The target was a nucleotidyltransferase domain protein from Peptococcaceae, possibly a single domain of it: MAGVDWEIPLKRVLSRELDRLGLSGYQLLLFGSRARGNASPVSDIDIGIKGVEAIPFPLLSELRDAVDNLNLPFKVDLVDMTHVSREFYEHAMEGAIVWKG

The starting design was a 63-residue minibinder: SAADEEDFEELQRRFYEAQREYLYELERAEAAGDEEAVREIRREYRRVVRFFRRRYRRYRRRQ

A model of the two together, with the target as the first chain:
């Protein structure tokens, strides 16, 4: 059973929504256990979004809506990486997979 | 109104503060291998995000 089937629609929707919302210059990242390959079948999905400026909350809320509309069987956490600590960012980037940007 | 825009700016600032705290707590729990704490931290974060999204929609309607 291929666990990546859910990743393809998630990557596609988020990439398209970033473009639609005028955030095409933002990087889209998969990080956490699913990126490092040590996820359990019930692990959450960690998605990072990073640009030169923090994402305005209205736009982040629209991205959240797009993910919710996929009705994935996993919990997805969207993180604006612009505000994270340097230590968190460096840890998250170990093994991260760039989906866009 | 100016008061509404100040309320929105405060709401947005508080959201990013909460996200920063969530990520800090999550990193510590994951490093400790405390899966129960990770689940609870993620649940709480989702409740916080829902709270801020509801307040934002309320702000939008008053515009």
């Amino acid at each position: 059973m291929a666990g990546v089937d859910w990743e393809i629609p998630l990557k596609r929707v988020l990439s398209r929504e970033l473009d639609r919302l005028g955030l095409s210059g933002y990087q889209l990242l998969l990080f956490g256990s699913r990126a490092r390959g040590n996820a359990s079948p019930v692990s959450d999905i960690d998605i990072g979004i990073k640009g030169v400026e923090a994402i305005p909350f209205p736009l982040l809320s629209e991205l959240r809506d797009a993910v919710d509309n996929l009705n994935l069987p996993f919990k997805v956490d969207l993180v604006d990486m612009t505000h994270v600590s340097r230590e968190f960012y460096e840890h998250a980037m170990e093994g991260a997979i760039v989906w866009k940007g | 109104s100016a008061a509404d825009e100040e309320d929105f700016e405060e709401l947005q600032r508080r959201f990013y503060e909460a996200q920063r705290e969530y990520l800090y707590e999550l990193e510590r729990a994951e490093a400790a291998g405390d899966e129960e704490a990770v689940r609870e931290i993620r649940r709480e974060y989702r409740r916080v995000v829902r709270f801020f999204r509801r307040r934002y929609r309320r702000y939008r309607r008053r515009q």

The site on the target had two hydrophobic patches, one formed by Phe57, Pro58 and Leu60, the other by Val79, Val84 and Phe88. It also had an acidic cluster of Asp44, Asp46 and Asp77, and a polar helix face bearing Ser61, Arg64, Asp65 and Asp68. The binder lay against it with two helices. All structures and outcomes described here were predicted by a model, and none was measured experimentally.

The first step swapped Gln19 to Arg in the binder's first helix, where the glutamine only grazed target Leu78, Val79 and Asp80. When introduced into this binder, the swap was predicted to impair binding. The variant could not be placed reliably, perhaps because arginine was too long for the space. The starting sequence remained the working design, the best so far and the basis for the next swap.

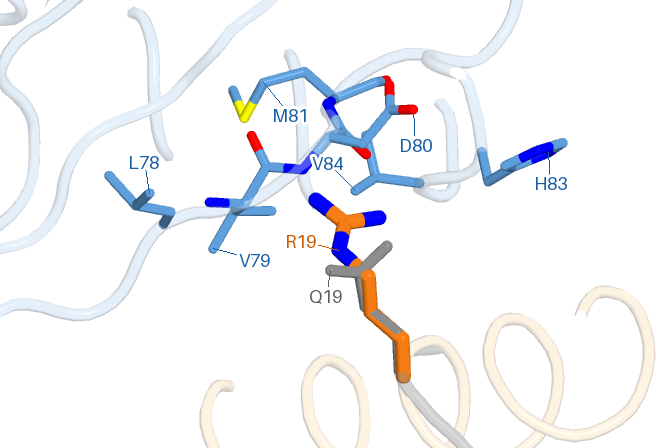
Binder Gln19 to Arg, overlaid on the earlier pose, with the old side chain gray, the new one orange and target residues, including Leu78, Val79 and Asp80, blue. Only one of the repeated predictions is pictured each time, with dashes for its possible hydrogen bonds; a bond that most other predictions lack is treated as absent in the text.

Next came Arg53 to Gln in the second helix. The arginine lay against target Phe57 and the like-charged Arg64, hydrogen-bonded to Ser61 and formed salt bridges with Asp65 and Asp68. In the model, the variant engaged the target about as strongly as the working design did, and it was not kept. Glutamine hydrogen-bonded to target Ser61 and Asp65, which, with less repulsion from Arg64, may have offset the lost salt bridges.

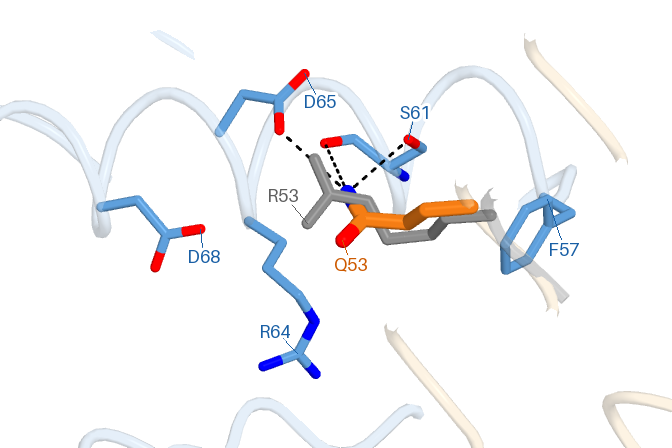
Binder Arg53 to Gln, with target Ser61, Arg64, Asp65 and Asp68.

Leu23 to Pro changed a first-helix residue that rested on target Val79, Val84 and Phe88. When binding was assessed, the prediction was weaker than for the working design. No dependable pose emerged. Proline lacks a backbone amide hydrogen and probably distorted the helix over this patch.

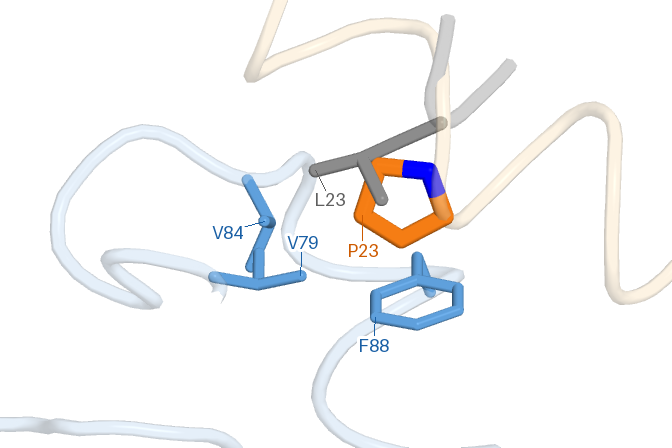
Binder Leu23 to Pro, with target Val79, Val84 and Phe88.

Tyr56 to Ile replaced a second-helix ring that lay against target Phe57 and Pro58. The swap impaired predicted binding. The variant's placement was uncertain, so contacts offered no explanation, although isoleucine branches close to the backbone and may have fitted this helical position poorly.

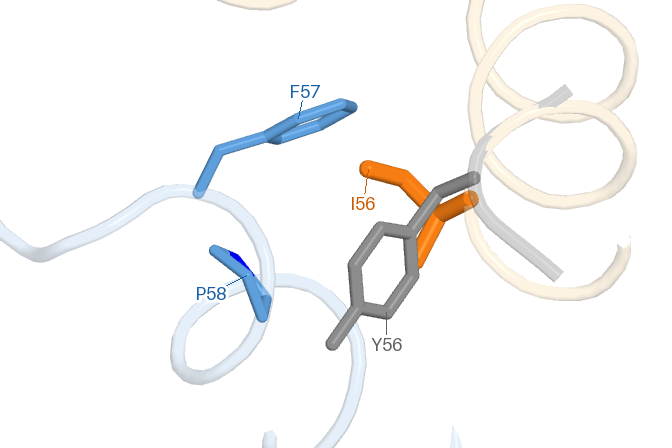
Binder Tyr56 to Ile, with target Phe57 and Pro58.

Gln12 to Asn shortened a first-helix side chain that touched target Phe57 and hydrogen-bonded to its backbone. The variant was predicted to engage the target far more strongly, and it became the working design. Asparagine kept the backbone bond without the packing. Elsewhere, binder Tyr16 gained a hydrogen bond to target Asp80, while binder Glu27 left target Phe88 and approached the like-charged Glu87. The shorter amide may have let the helix settle into a better position.

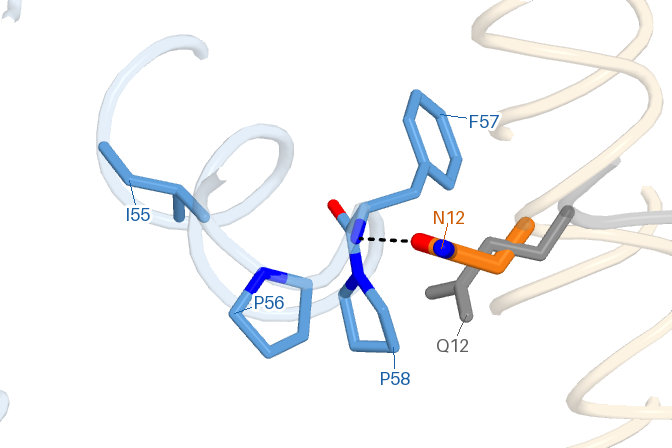
Binder Gln12 to Asn, with target Ile55, Pro56, Phe57 and Pro58.

Gln19 to Arg was then tried in this new setting, where the glutamine packed against target Val79 and hydrogen-bonded to the backbone of Asp80. Computed binding was far weaker than that of the working design. The model found no convincing arrangement, suggesting that a positive charge near target Asp80 was no substitute for a well-fitted amide.

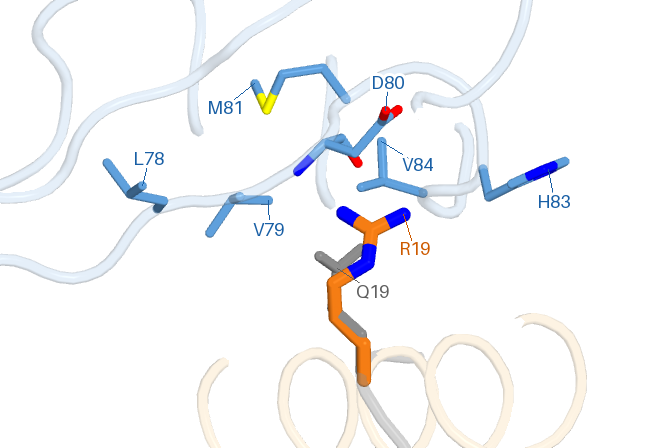
Binder Gln19 to Arg, overlaid on the earlier pose, with target Val79, Asp80 and Met81.

Arg53 to Asn put a short amide where arginine reached target Phe57, Ser61, Arg64, Asp65 and Asp68. In this binder, the swap was predicted to impair binding severely. Asparagine held only the hydrogen bond to Ser61, although binder Asn12 and Val49 gained packing on target Phe57 and Arg64, respectively. Unlike glutamine, it was apparently too short to reach target Asp65.

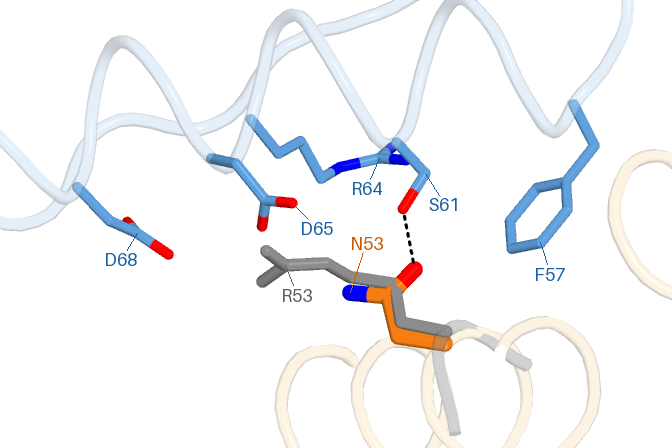
Binder Arg53 to Asn, with target Ser61, Arg64, Asp65 and Asp68.

Arg42 to Tyr altered a second-helix residue that leaned on target Asp44 and formed salt bridges with Asp44, Asp46 and Asp77. The modelled variant engaged the target far less strongly than the working design did. It had no trustworthy pose, plausibly because a neutral ring could not balance the clustered negative charges.

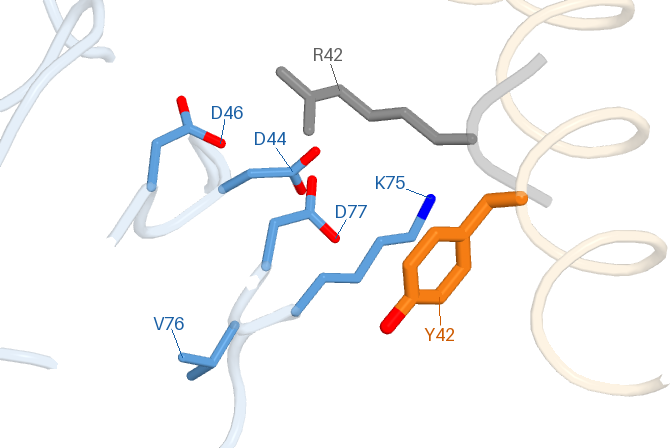
Binder Arg42 to Tyr, with target Asp44, Asp46 and Asp77.

The next step, Tyr56 to Leu, returned to the binder ring covering target Phe57 and Pro58. The variant was predicted to bind more strongly than the working design, and the swap was carried forward. Leucine kept both partners, and binder Leu11 now touched target Phe57, although binder Arg57 lost a salt bridge to target Asp65. Leucine suits a helix better than isoleucine and branches farther out, which may explain their different results, though they were tried in different backgrounds.

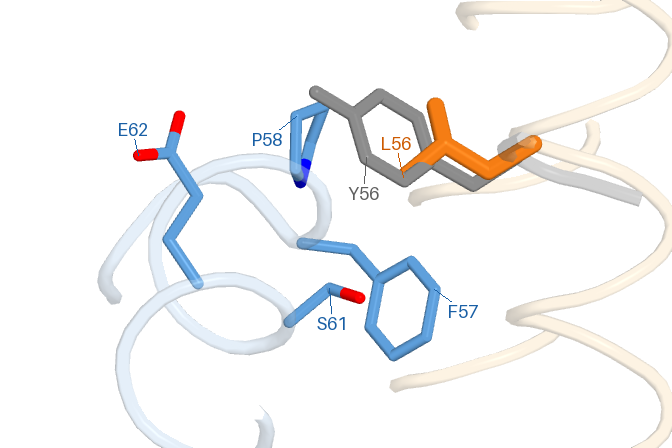
Binder Tyr56 to Leu, with target Phe57, Pro58, Ser61 and Glu62.

Tyr16 to Phe removed a hydroxyl from the first helix. The tyrosine lay against target Ala54, Ile55 and Asp80, and hydrogen-bonded to Asp80 and the Ile55 backbone. The swap greatly impaired predicted binding, and the variant could not be positioned with confidence. Since the ring was preserved, the hydroxyl's bonds were probably an important anchor.

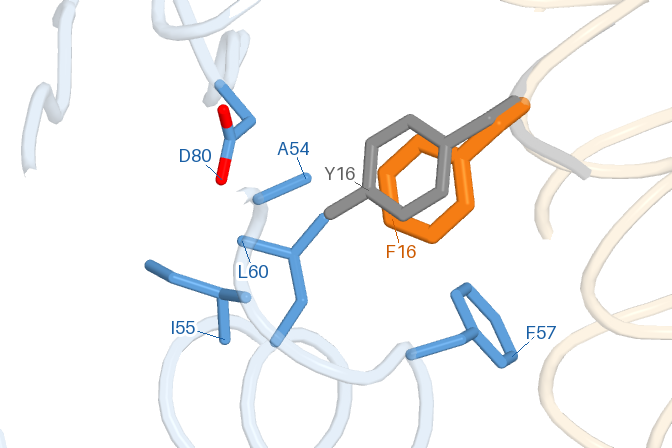
Binder Tyr16 to Phe, overlaid on the earlier pose, with target Ala54, Ile55 and Asp80.

Arg42 to Thr placed a small polar residue where arginine paired with target Asp44, Asp46 and Asp77. The variant was expected to engage the target far less strongly than the working design. Threonine merely brushed Asp77, and binder Tyr22 lost its hydrogen bond to that residue. New contacts from binder Glu27 to target Glu87 and from binder Arg60 to the target Pro58 backbone did not compensate. Both swaps at position 42 suggested a need for a long, positive side chain.

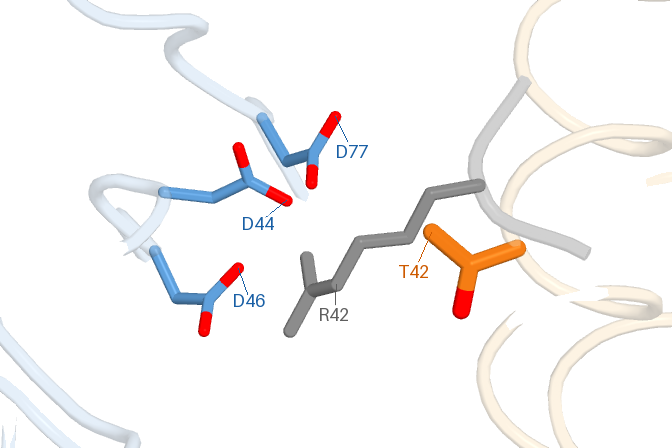
Binder Arg42 to Thr, with target Asp44, Asp46 and Asp77.

Arg53 to Asn was repeated with binder Leu56 present, the arginine still spanning the target helix from Phe57 to Asp68. On assessment, modelled binding was weaker than for the working design. Asparagine again bonded only to target Ser61, so short reach remained the likely cause. Binder Tyr22 and Val49 gained packing on target Asp77 and Arg64, respectively, but binder Arg46 lost its salt bridge to Asp77.

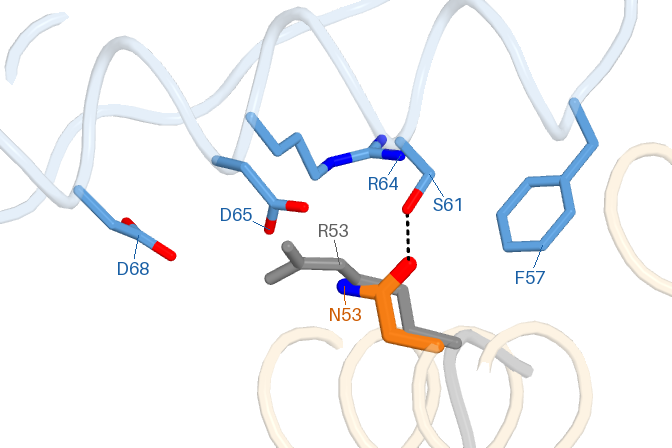
Binder Arg53 to Asn, with target Phe57, Ser61, Asp65 and Asp68.

Phe15 to Leu exchanged a first-helix ring, seated on target Phe57 and Leu60, for a smaller aliphatic group. Introducing the swap was predicted to weaken binding sharply. No reliable complex resulted, and leucine may have lacked the broad, flat surface needed to cover this patch.

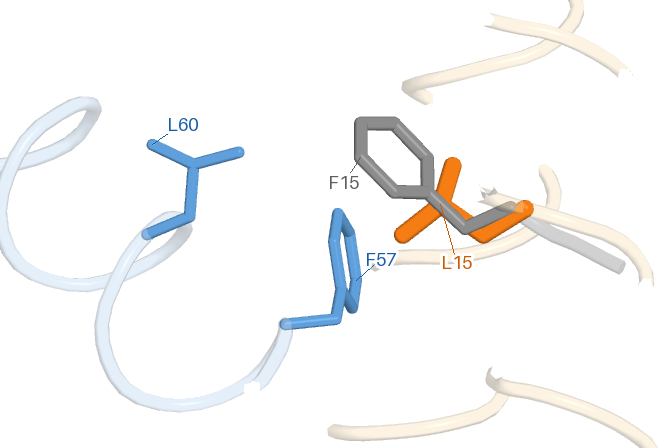
Binder Phe15 to Leu, overlaid on the earlier pose, with target Phe57 and Leu60.

Leu23 to Gln brought a polar group to the binder's contact with target Val79, Val84 and Phe88. In the prediction, this variant engaged the target far less strongly than the working design did. Glutamine still touched Val84 and Phe88 but lost Val79, and binder Tyr22 lost its bond to target Asp77. Taken with the proline result, this pointed to a need for a hydrophobic residue that also supports a helix.

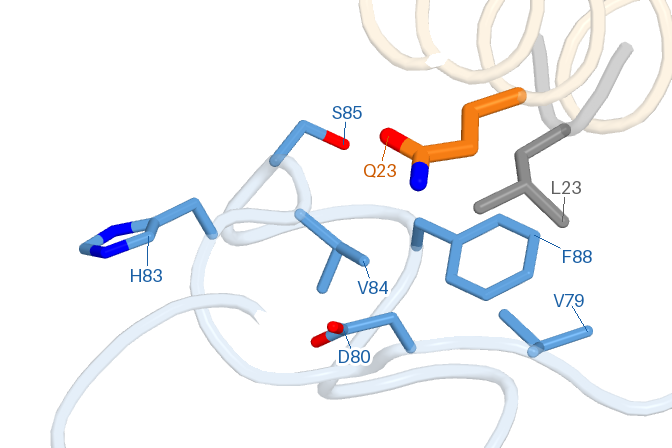
Binder Leu23 to Gln, with target Val79, Val84 and Phe88.

Phe52 to Ser took away a second-helix ring that touched target Phe57. The variant was computed to bind about as strongly as the working design and was not adopted. Serine still reached Phe57, while binder Phe8 lost contact with target Pro58. The ring at position 52 therefore seemed dispensable.

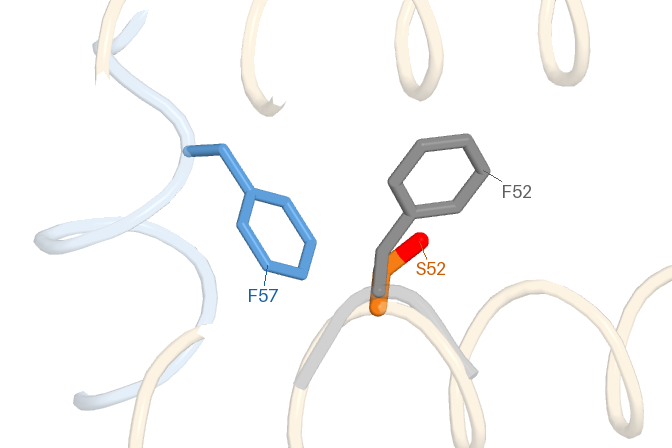
Binder Phe52 to Ser, with target Phe57.

Phe52 to Leu changed the same binder ring beside target Phe57. This swap improved predicted binding and entered the working design. Leucine kept the contact, and binder Arg53 gained packing on target Ser61, while binder Phe8 and Leu11 parted from target Pro58 and Phe57, respectively. The contacts did not clearly explain the gain, but leucine may have offered more hydrophobic surface than serine with less crowding than phenylalanine.

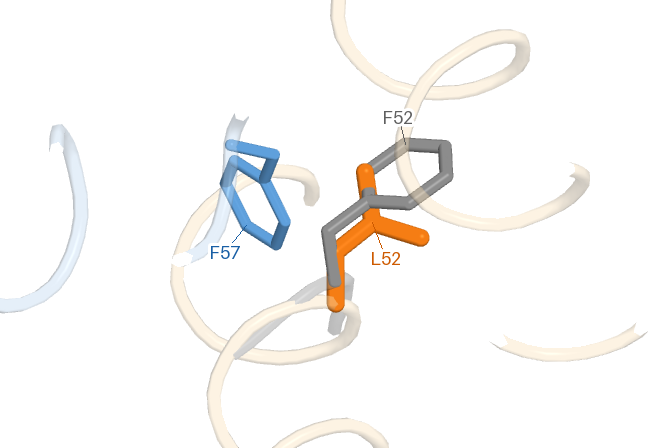
Binder Phe52 to Leu, with target Phe57.

Gln19 to Arg was applied to this design, in which the glutamine still met target Val79 and bonded to the Asp80 backbone. The variant was predicted to engage the target far less strongly than the working design. Its pose was again unresolved, and the same result across backgrounds suggested a local misfit.

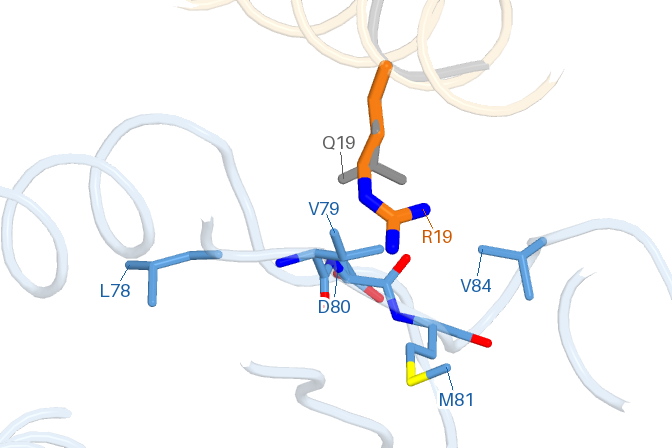
Binder Gln19 to Arg, overlaid on the earlier pose, with target Val79, Asp80 and Val84.

Phe15 to Tyr added a hydroxyl to the binder ring on target Phe57 and Leu60. Modelled binding was about equal to that of the working design, so phenylalanine stayed. Tyrosine preserved both contacts. Set beside the leucine result, this implied that the aromatic ring was what mattered.

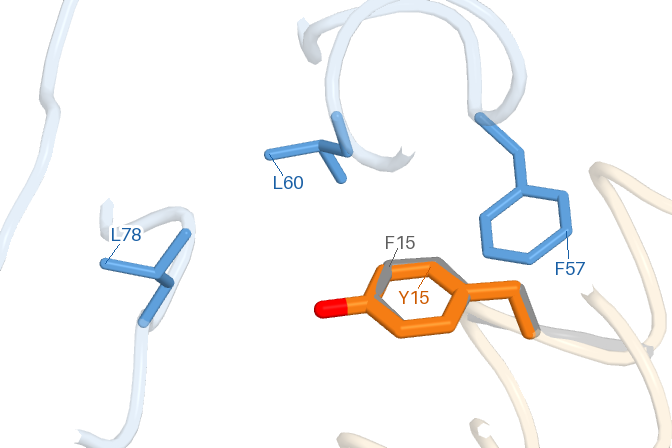
Binder Phe15 to Tyr, with target Phe57, Leu60 and Leu78.

Arg53 to Gln was revisited with the arginine now packing against target Phe57, Ser61 and Arg64, while still bonding to Ser61, Asp65 and Asp68. The swap had essentially no effect on predicted binding and was not kept. Glutamine touched target Ser61 and hydrogen-bonded to its side chain and backbone, and to Asp65. Reach again appeared to matter more than charge.

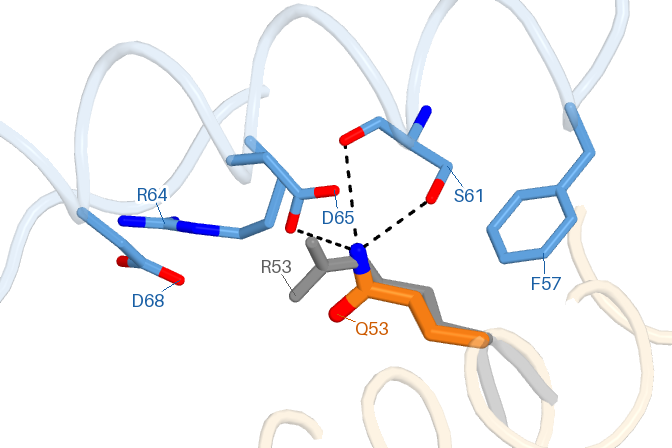
Binder Arg53 to Gln, with target Phe57, Ser61, Arg64 and Asp65.

The best design overall carried Gln12 to Asn, Phe52 to Leu and Tyr56 to Leu. It had a confidently modelled interface and was predicted to bind far better than the starting design: SAADEEDFEELNRRFYEAQREYLYELERAEAAGDEEAVREIRREYRRVVRFLRRRLRRYRRRQ

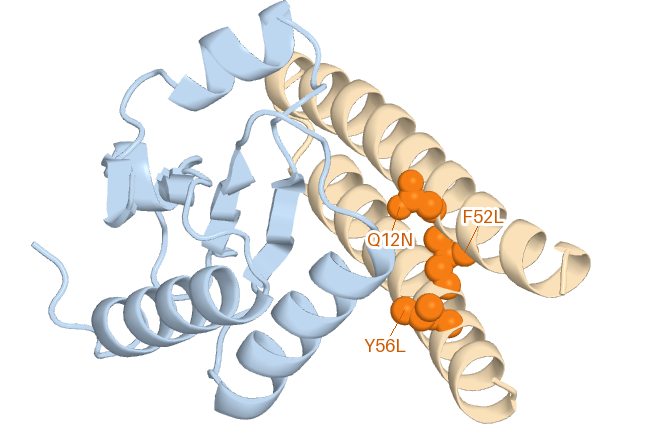
The final complex, with the target pale blue, the binder pale orange and the changed binder side chains Asn12, Leu52 and Leu56 as orange spheres.

On the binder's first helix, the predictions favored closely fitted hydrogen bonds: from Asn12 to the target Phe57 backbone, from Tyr16 to target Asp80 and the Ile55 backbone, and from Gln19 to the target Asp80 backbone. Around target Phe57, they favored an aromatic ring at binder position 15 and leucines at 52 and 56. The target patch of Val79, Val84 and Phe88 was best served by binder Leu23.

The target's acidic cluster favored arginine at binder position 42, accompanied by binder Arg46 and Tyr22, which were never varied. Binder position 53 accepted arginine or glutamine, both long enough to reach target Asp65. In the binder, the predictions argued against leucine at 15, loss of the hydroxyl at 16, arginine at 19, proline or glutamine at 23, tyrosine or threonine at 42, asparagine at 53 and isoleucine at 56.